Biochemist: How does a small helical binder grip a surface where greasy side chains, exposed backbone and both kinds of charge lie together? The target is an IrrE N-terminal-like domain-containing protein from Selenomonas.

Target: MSPRECAIKLMRRCNSNDPFTIARALDVILIYCTLIDLNGFYQYHKRNHIIYLSEELEEYAARFVLAHELGHMQMHRSMNTVFMDTKTFNPHSRFERQANTFAVELLLPDDLLREYPDCSIYQLAASFGVPSEFVGLKG

Starting binder: MSEELELVEEYKEELKEAKEEKDPYDKMYRLQSLLQALIQFVYFNKIDDEKIKELVEEAREYLKKGDKVSLEEYIKLIKKLLEELEKEVKK

This is the structural model for those sequences.
């Protein structure tokens, strides 16, 4: 299943594209804390889905990081602990590209684009927390 | 078994799985992810052992260099760090 298909399925399941609403619906334990050289971190431990977010993140950056972590949770469960290189946004990794694509599709769903036909995708990305360098991942 | 020891055992299994990964780019990602998790584990558990602190600083340097560090160098450092962490959490 592609990252786009995974994002669409999750939005339908939760009836939302807001990553915070989705995290609550999925019973994710969300923790803001000090992270060493990271913006986000997903861990599955003792039957709990845990997403750590750096307490230094601004609100809209936290939206993208959380969406990215939800992508790992949905697509990369075979890895017990998943590193997120968010200091440099390492898009070369297949896993990171998939999580970034998932995040873009979650935060910029087709319905949103159709609702605002007079806005460029870059204007919508800025408004909804998608860094401009990832806009090209939108399918 | 303590929470810390359970996590160390899970990380040892993750190293084994990463070593079995056939695609070198996926292997690199798995090793880098594991090394970062070990750094964070040291921080979360407030581990103050001098040897472990030295290995953590080396690990942070490896991650800054990224793919310029070889797969074998990552594996070797992860093995050293896991060995020391296992000793520490068993105290």
């Amino acid at each position: 299943m592609s990252p786009r298909e995974c994002a669409i399925k999750l939005m339908r399941r939760c009836n939302s594209n807001d990553p915070f609403t989705i995290a609550r619906a999925l019973d994710v334990i969300l923790i803001y804390c000090t992270l060493i050289d990271l913006n986000g971190f997903y861990q599955y431990h003792k039957r709990n889905h845990i997403i750590y977010l750096s307490e230094e993140l601004e609100e809209y950056a936290a939206r993208f990081v959380l969406a990215h972590e939800l992508g790992h949770m949905q697509m990369h469960r075979s890895m017990n602990t998943v590193f997120m290189d968010t200091k440099t946004f390492n898009p070369h990794s297949r896993f990171e590209r998939q999580a970034n694509t998932f995040a873009v599709e979650l935060l910029l769903p087709d319905d949103l684009l159709r609702e605002y036909p007079d806005c460029s995708i870059y204007q919508l990305a800025a408004s909804f927390g998608v860094p401009s360098e990832f806009v090209g991942l939108k399918g | 078994m303590s929470e810390e020891l359970e996590l160390v055992e899970e990380y040892k299994e993750e190293l084994k799985e990463a070593k079995e990964e056939k695609d070198p780019y996926d292997k690199m990602y798995r090793l880098q992810s594991l090394l970062q998790a070990l750094i964070q584990f040291v921080y979360f558990n407030k581990i103050d052992d001098e040897k472990i602190k030295e290995l953590v600083e080396e690990a942070r340097e490896y991650l800054k260099k990224g793919d310029k560090v070889s797969l074998e160098e990552y594996i070797k450092l992860i093995k050293k760090l896991l060995e020391e962490l296992e000793k520490e959490v068993k105290k």

Structural biologist: It must cover the greasy parts without stranding polar groups. All structures and outcomes here are predictions, and real binding may differ.

Biochemist: Binder Leu7, in helix 1, rests against target His45; Leu63, in helix 3, has no steady partner. In which direction does L7Y+L63N push predicted binding?

Structural biologist: Upward, so this design becomes the parent sequence. Tyr7 keeps His45 and hydrogen-bonds to target Gln43, while Asn63 meets target Phe89. Either added contact could help.

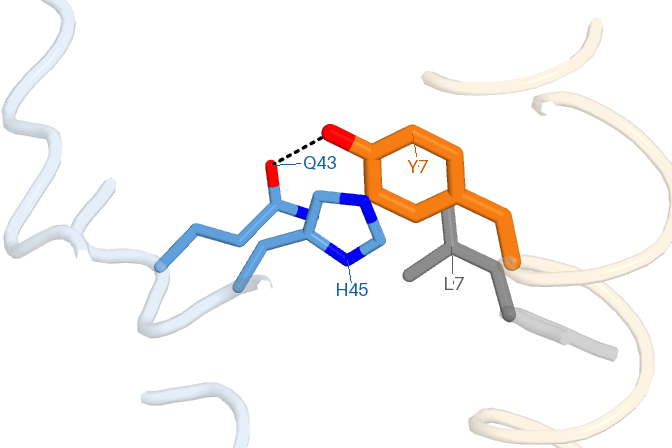
L7Y beside target Gln43 and His45, with the old side chain gray, the new orange and target residues blue. Throughout, dashed lines are the polar contacts of just the one model drawn; the discussion ignores those that don't recur across predictions.

Biochemist: In binder helix 2, Ser33 touches target Phe83; Gln40 touches target Leu35 and hydrogen-bonds to the neighboring backbone. Should S33Y+Q40M make the binder stick better?

Structural biologist: No, predicted binding worsens. Tyr33 bonds to target Glu96 and Met40 finds hydrophobic neighbors, but methionine cannot reproduce the amide's backbone bonds, a plausible cost.

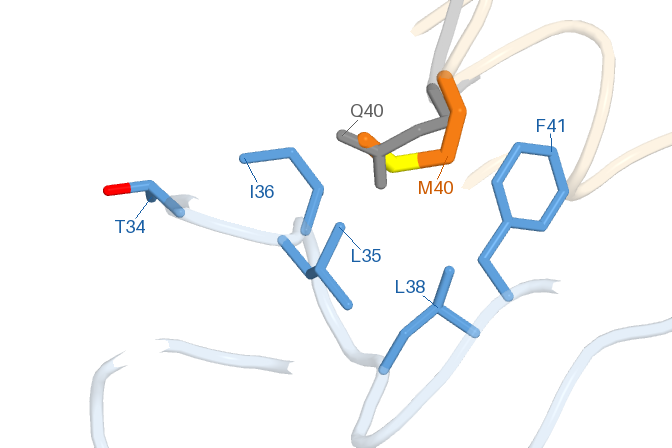
Q40M among target Thr34, Leu35, Ile36, Leu38 and Phe41.

Biochemist: Binder Asp26 forms a salt bridge with target Arg94 and touches Phe95; Asn63 contacts target Phe89. Does D26P+N63S leave modelled binding intact?

Structural biologist: Yes, essentially untouched, so the parent sequence stays. The bridge and Phe89 contact go, but Pro26 keeps Phe95, and binder Tyr25 engages Arg94 and Phe95, perhaps compensating.

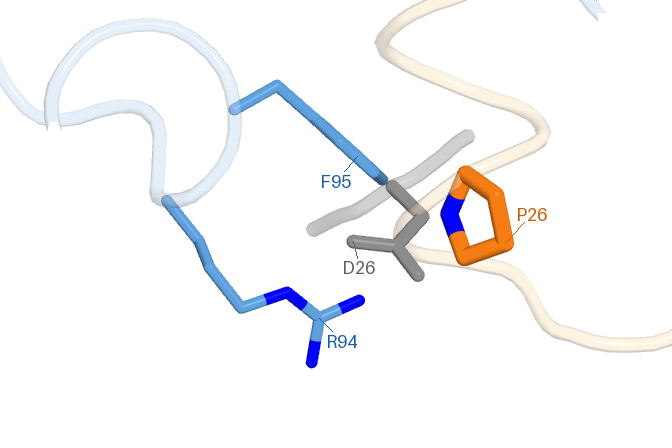
D26P beside target Arg94 and Phe95.

Biochemist: D26Y+A37L replaces that same aspartate and binder Ala37, which grazes target Thr81. Is this design expected to bind less well than the parent sequence?

Structural biologist: Yes, less well. Tyr26 keeps Phe95 and Leu37 reaches target Phe41, Asn80 and Val82. Binder Asp23 takes over the Arg94 bridge, so contacts lost elsewhere, including binder Glu14's with Asn80, may matter more.

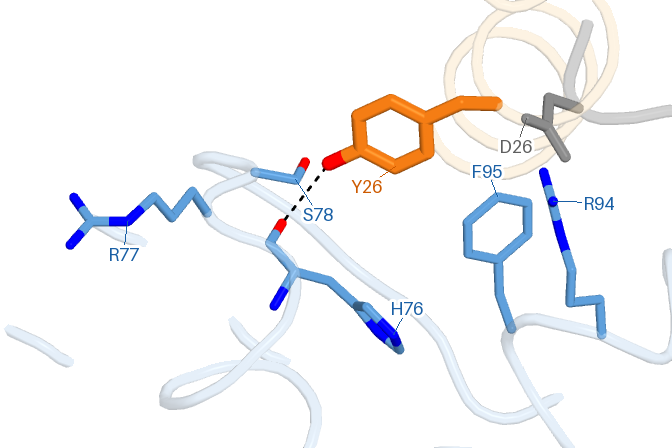
D26Y near target Arg94 and Phe95.

Biochemist: Further along helix 2, Tyr43 touches target Thr34 and Ile36, and Phe44 touches target Cys33, Phe41 and Tyr52. Which way does Y43H+F44L push binding?

Structural biologist: Upward in the prediction, and both replacements carry forward. His43 keeps its neighbors and adds a hydrogen bond to Thr34's backbone; Leu44 retains Phe41 and Tyr52. The new bond or an easier fit of smaller side chains could explain it.

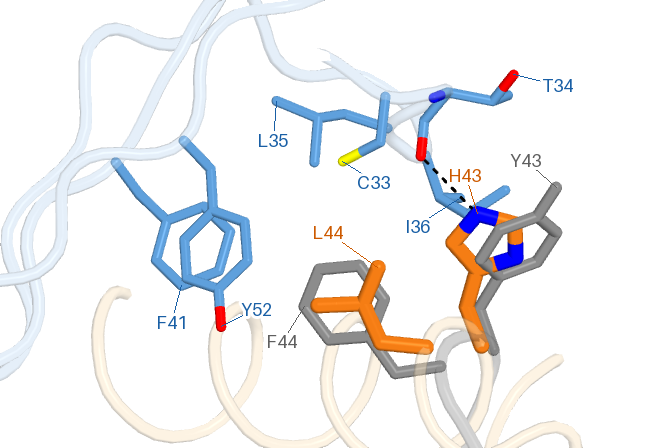
Y43H+F44L against target Thr34, Ile36, Phe41 and Tyr52.

Biochemist: Binder Glu17 has no steady partner; Gln40 now bonds to target Ile36's backbone and nestles against Leu38 and Phe41. Does E17D+Q40F improve the grip?

Structural biologist: No, predicted binding is far worse. Asp17 stays unengaged, while Phe40 meets target Leu35, Phe41 and Tyr52. Those greasy contacts probably cannot repay the lost backbone bond, and binder Ile39 and Arg60 also lose their packing against Ile36.

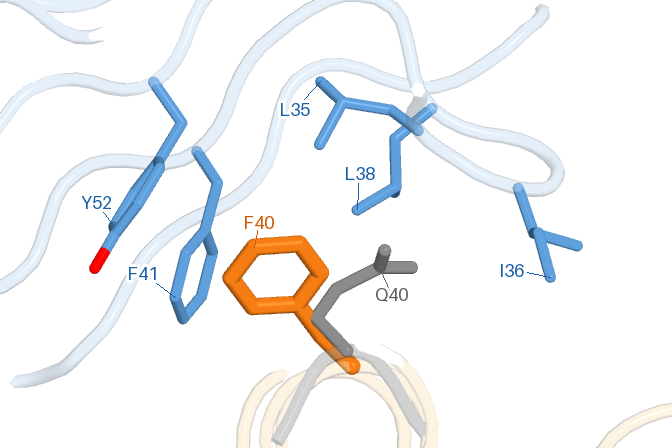
Q40F among target Leu35, Ile36, Phe41 and Tyr52.

Biochemist: Binder Tyr11 hydrogen-bonds to target Gln43; Arg60, in helix 3, lies against target Ile36 and pairs with Asp37. Does Y11I+R60N leave binding intact?

Structural biologist: No, it severely impairs modelled binding. Both shorter side chains merely brush the target. Losing the hydrogen bond and salt bridge likely hurts, though their shares are inseparable.

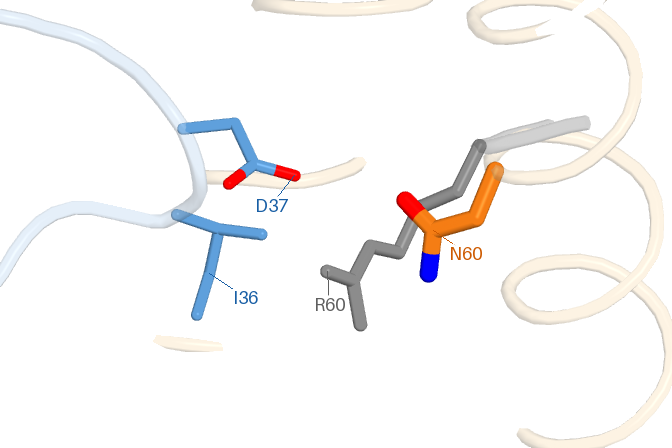
R60N beside target Ile36 and Asp37.

Biochemist: Binder Leu34 lacks steady target contact, and Asn63 now only grazes target Thr88. Does L34A+N63M bind less well than the parent sequence?

Structural biologist: No, about as well by prediction, and it is not kept. Ala34 remains unengaged; Met63 reaches target Phe89, apparently with little net benefit.

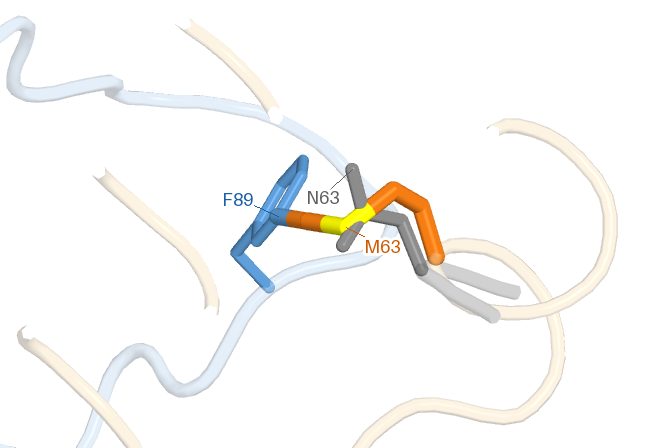
N63M beside target Phe89.

Biochemist: Binder Tyr29, in helix 2, touches target Ser93 and Phe95 and hydrogen-bonds to Glu96. Where does E17P+Y29E, which also replaces the unpartnered Glu17, push binding?

Structural biologist: Nowhere; predicted binding stays put, as does the parent sequence. Pro17 has no steady partner. Glu29 bonds to the target backbone from Arg94 through Glu96, possibly offsetting repulsion from Glu96's side chain.

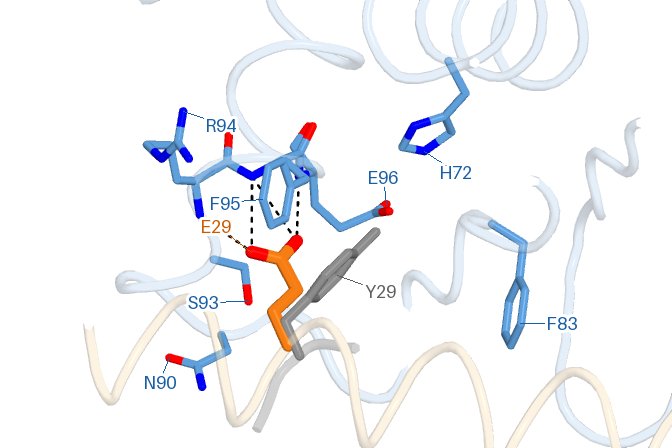
Y29E near target Ser93, Arg94, Phe95 and Glu96.

Biochemist: Binder Glu6 pairs with target Lys46, and Ser33 now skims target Val82. Does E6H+S33F make the binder stick better?

Structural biologist: No, computed binding is much worse. His6 touches Lys46 without a salt bridge; Phe33 contacts target Thr81 through Met84. Lost charge pairing, excess bulk or both may be responsible.

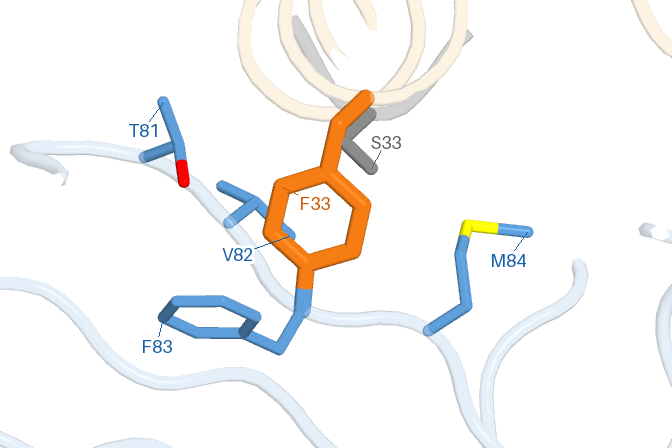
S33F against target Thr81, Val82, Phe83 and Met84.

Biochemist: E6K+Q40N replaces that Lys46 partner and the glutamine bonded to target Ile36. Does binding survive intact?

Structural biologist: No, it is predicted to weaken. Binder Lys6 puts positive charge beside Lys46, suggesting repulsion. The shorter Asn40 keeps the backbone bond but loses target Leu38, which may also count.

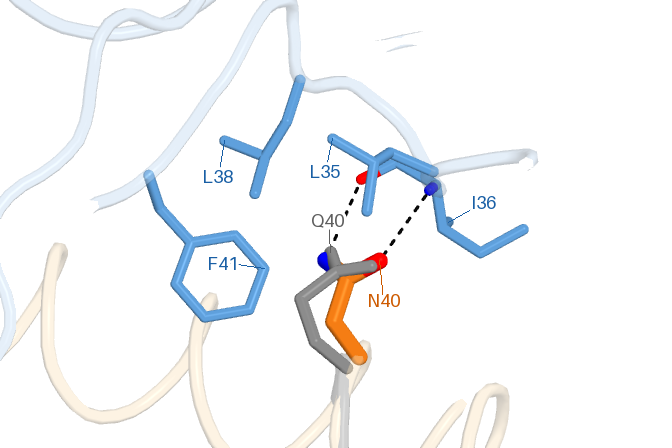
Q40N beside target Ile36, Leu38 and Phe41.

Biochemist: Binder Glu3 hydrogen-bonds to target His45 and pairs with Lys46; Gln36, in helix 2, touches target Leu38. Does E3D+Q36A bind less well than the parent sequence?

Structural biologist: No, it is predicted to bind better and becomes the parent sequence. Asp3 preserves both polar interactions; Ala36 only brushes target Leu38 and Val82. The contacts do not explain the gain.

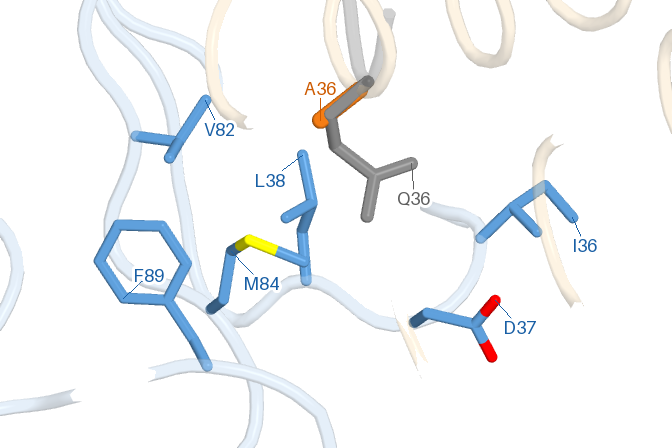
Q36A near target Leu38 and Val82.

Biochemist: Binder Tyr7 rests against target His45, and Leu44 against target Tyr52. In which direction does Y7N+L44N push predicted binding?

Structural biologist: Sharply downward. Asn7 hydrogen-bonds to His45, but binder Asp3 and Tyr11 lose their hydrogen bonds, and Asn44 leaves Tyr52. Small amides probably provide too little packing surface at one or both positions.

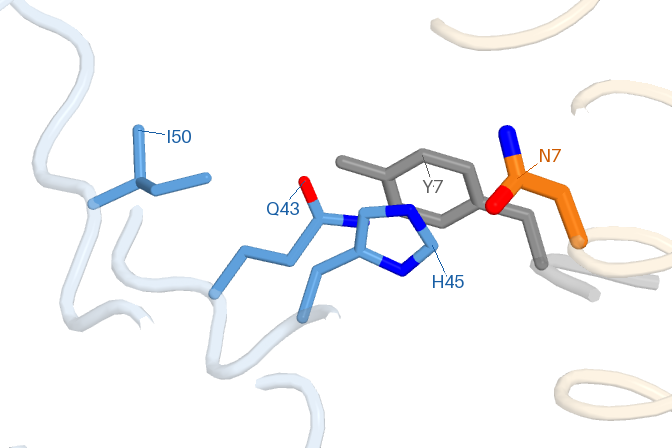
Y7N near target Gln43, His45 and Ile50.

Biochemist: Binder Tyr29 now touches target Met79 as well as its earlier partners; Asp67, in a loop, grazes target Asn90. Does Y29R+D67E tighten binding?

Structural biologist: No, modelled binding worsens, although Arg29 forms a salt bridge with target Glu96 and bonds to Val82's backbone, and Glu67 bonds to Asn90. Losing the ring's contacts with target Met79 and Phe95 might outweigh these additions.

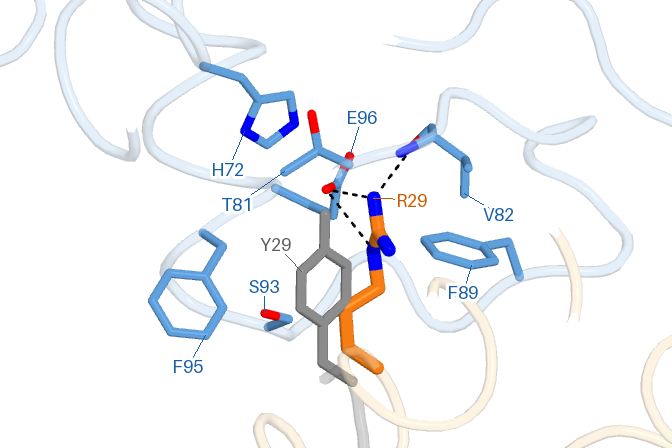
Y29R among target Val82, Phe89, Phe95 and Glu96.

Biochemist: Y29I+K64L replaces that tyrosine and binder Lys64, which skims target Lys87 and Thr88. Does it leave binding intact?

Structural biologist: No, predicted binding falls steeply. Ile29 touches target Asn90, Ser93 and Phe95 but loses Met79 and Glu96; Leu64 scarcely reaches target Phe89. Isoleucine's inability to hydrogen-bond through its side chain may contribute.

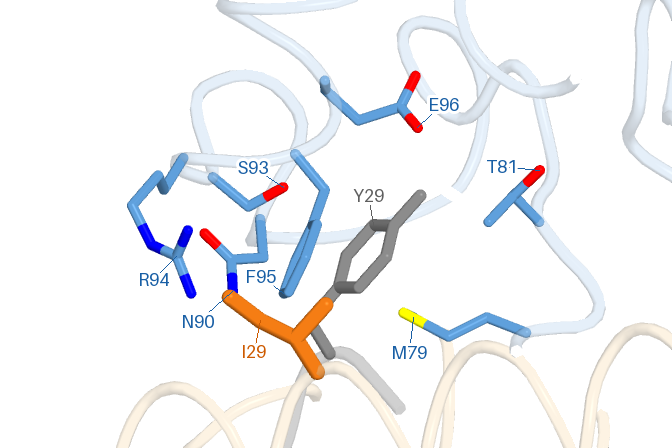
Y29I near target Met79, Ser93, Phe95 and Glu96.

Biochemist: Y7H+Y29H replaces the binder tyrosines facing target His45 and Glu96. Does this design bind less well than the parent sequence?

Structural biologist: Yes, less well in the prediction. Both histidines touch and hydrogen-bond to those partners, but His29 misses target Met79. Smaller rings may cover these surfaces less fully.

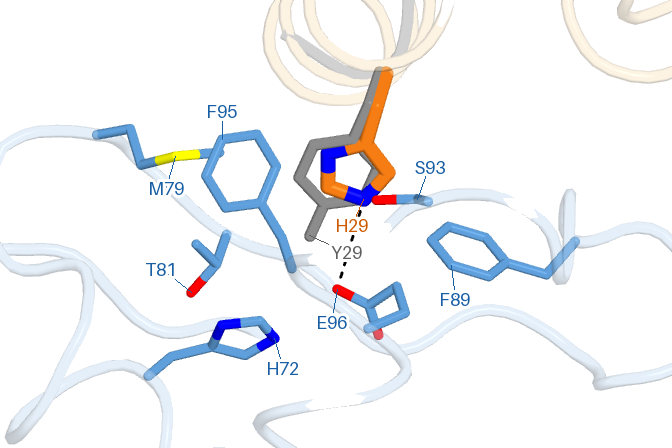
Y29H near target Met79, Phe95 and Glu96.

Biochemist: Which design comes out best overall?

Structural biologist: The one carrying E3D+L7Y+Q36A+Y43H+F44L+L63N, with a confidently modelled interface and far better predicted binding than the start.

Its sequence: MSDELEYVEEYKEELKEAKEEKDPYDKMYRLQSLLAALIQFVHLNKIDDEKIKELVEEAREYNKKGDKVSLEEYIKLIKKLLEELEKEVKK

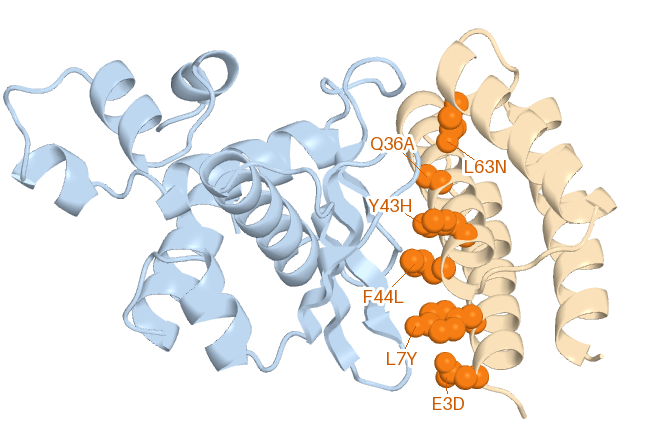
The whole final complex, with the target pale blue, the binder pale orange and side chains differing from the start as orange spheres.

Biochemist: What does this target want from a binder?

Structural biologist: On helix 1, the predictions favor acids at positions 3 and 6 facing target Lys46, and tyrosines at 7 and 11 for target His45 and Gln43. Around target Ile36, they favor packing combined with backbone hydrogen bonds from binder Gln40 and His43, supported by Ile39 and Arg60, which also pairs with target Asp37. Binder position 44 suits a hydrophobic side chain such as leucine, and 36 can be small. Position 29 suits tyrosine, though glutamate appears tolerated, while the salt bridge from binder Asp26 seems replaceable.

The predictions disfavor designs with greasy replacements at 40, large aromatics at 33, positive charge at 6, small amides at 7 and 44, or arginine, isoleucine or histidine at 29. Because the replacements come in pairs, each preference remains an inference.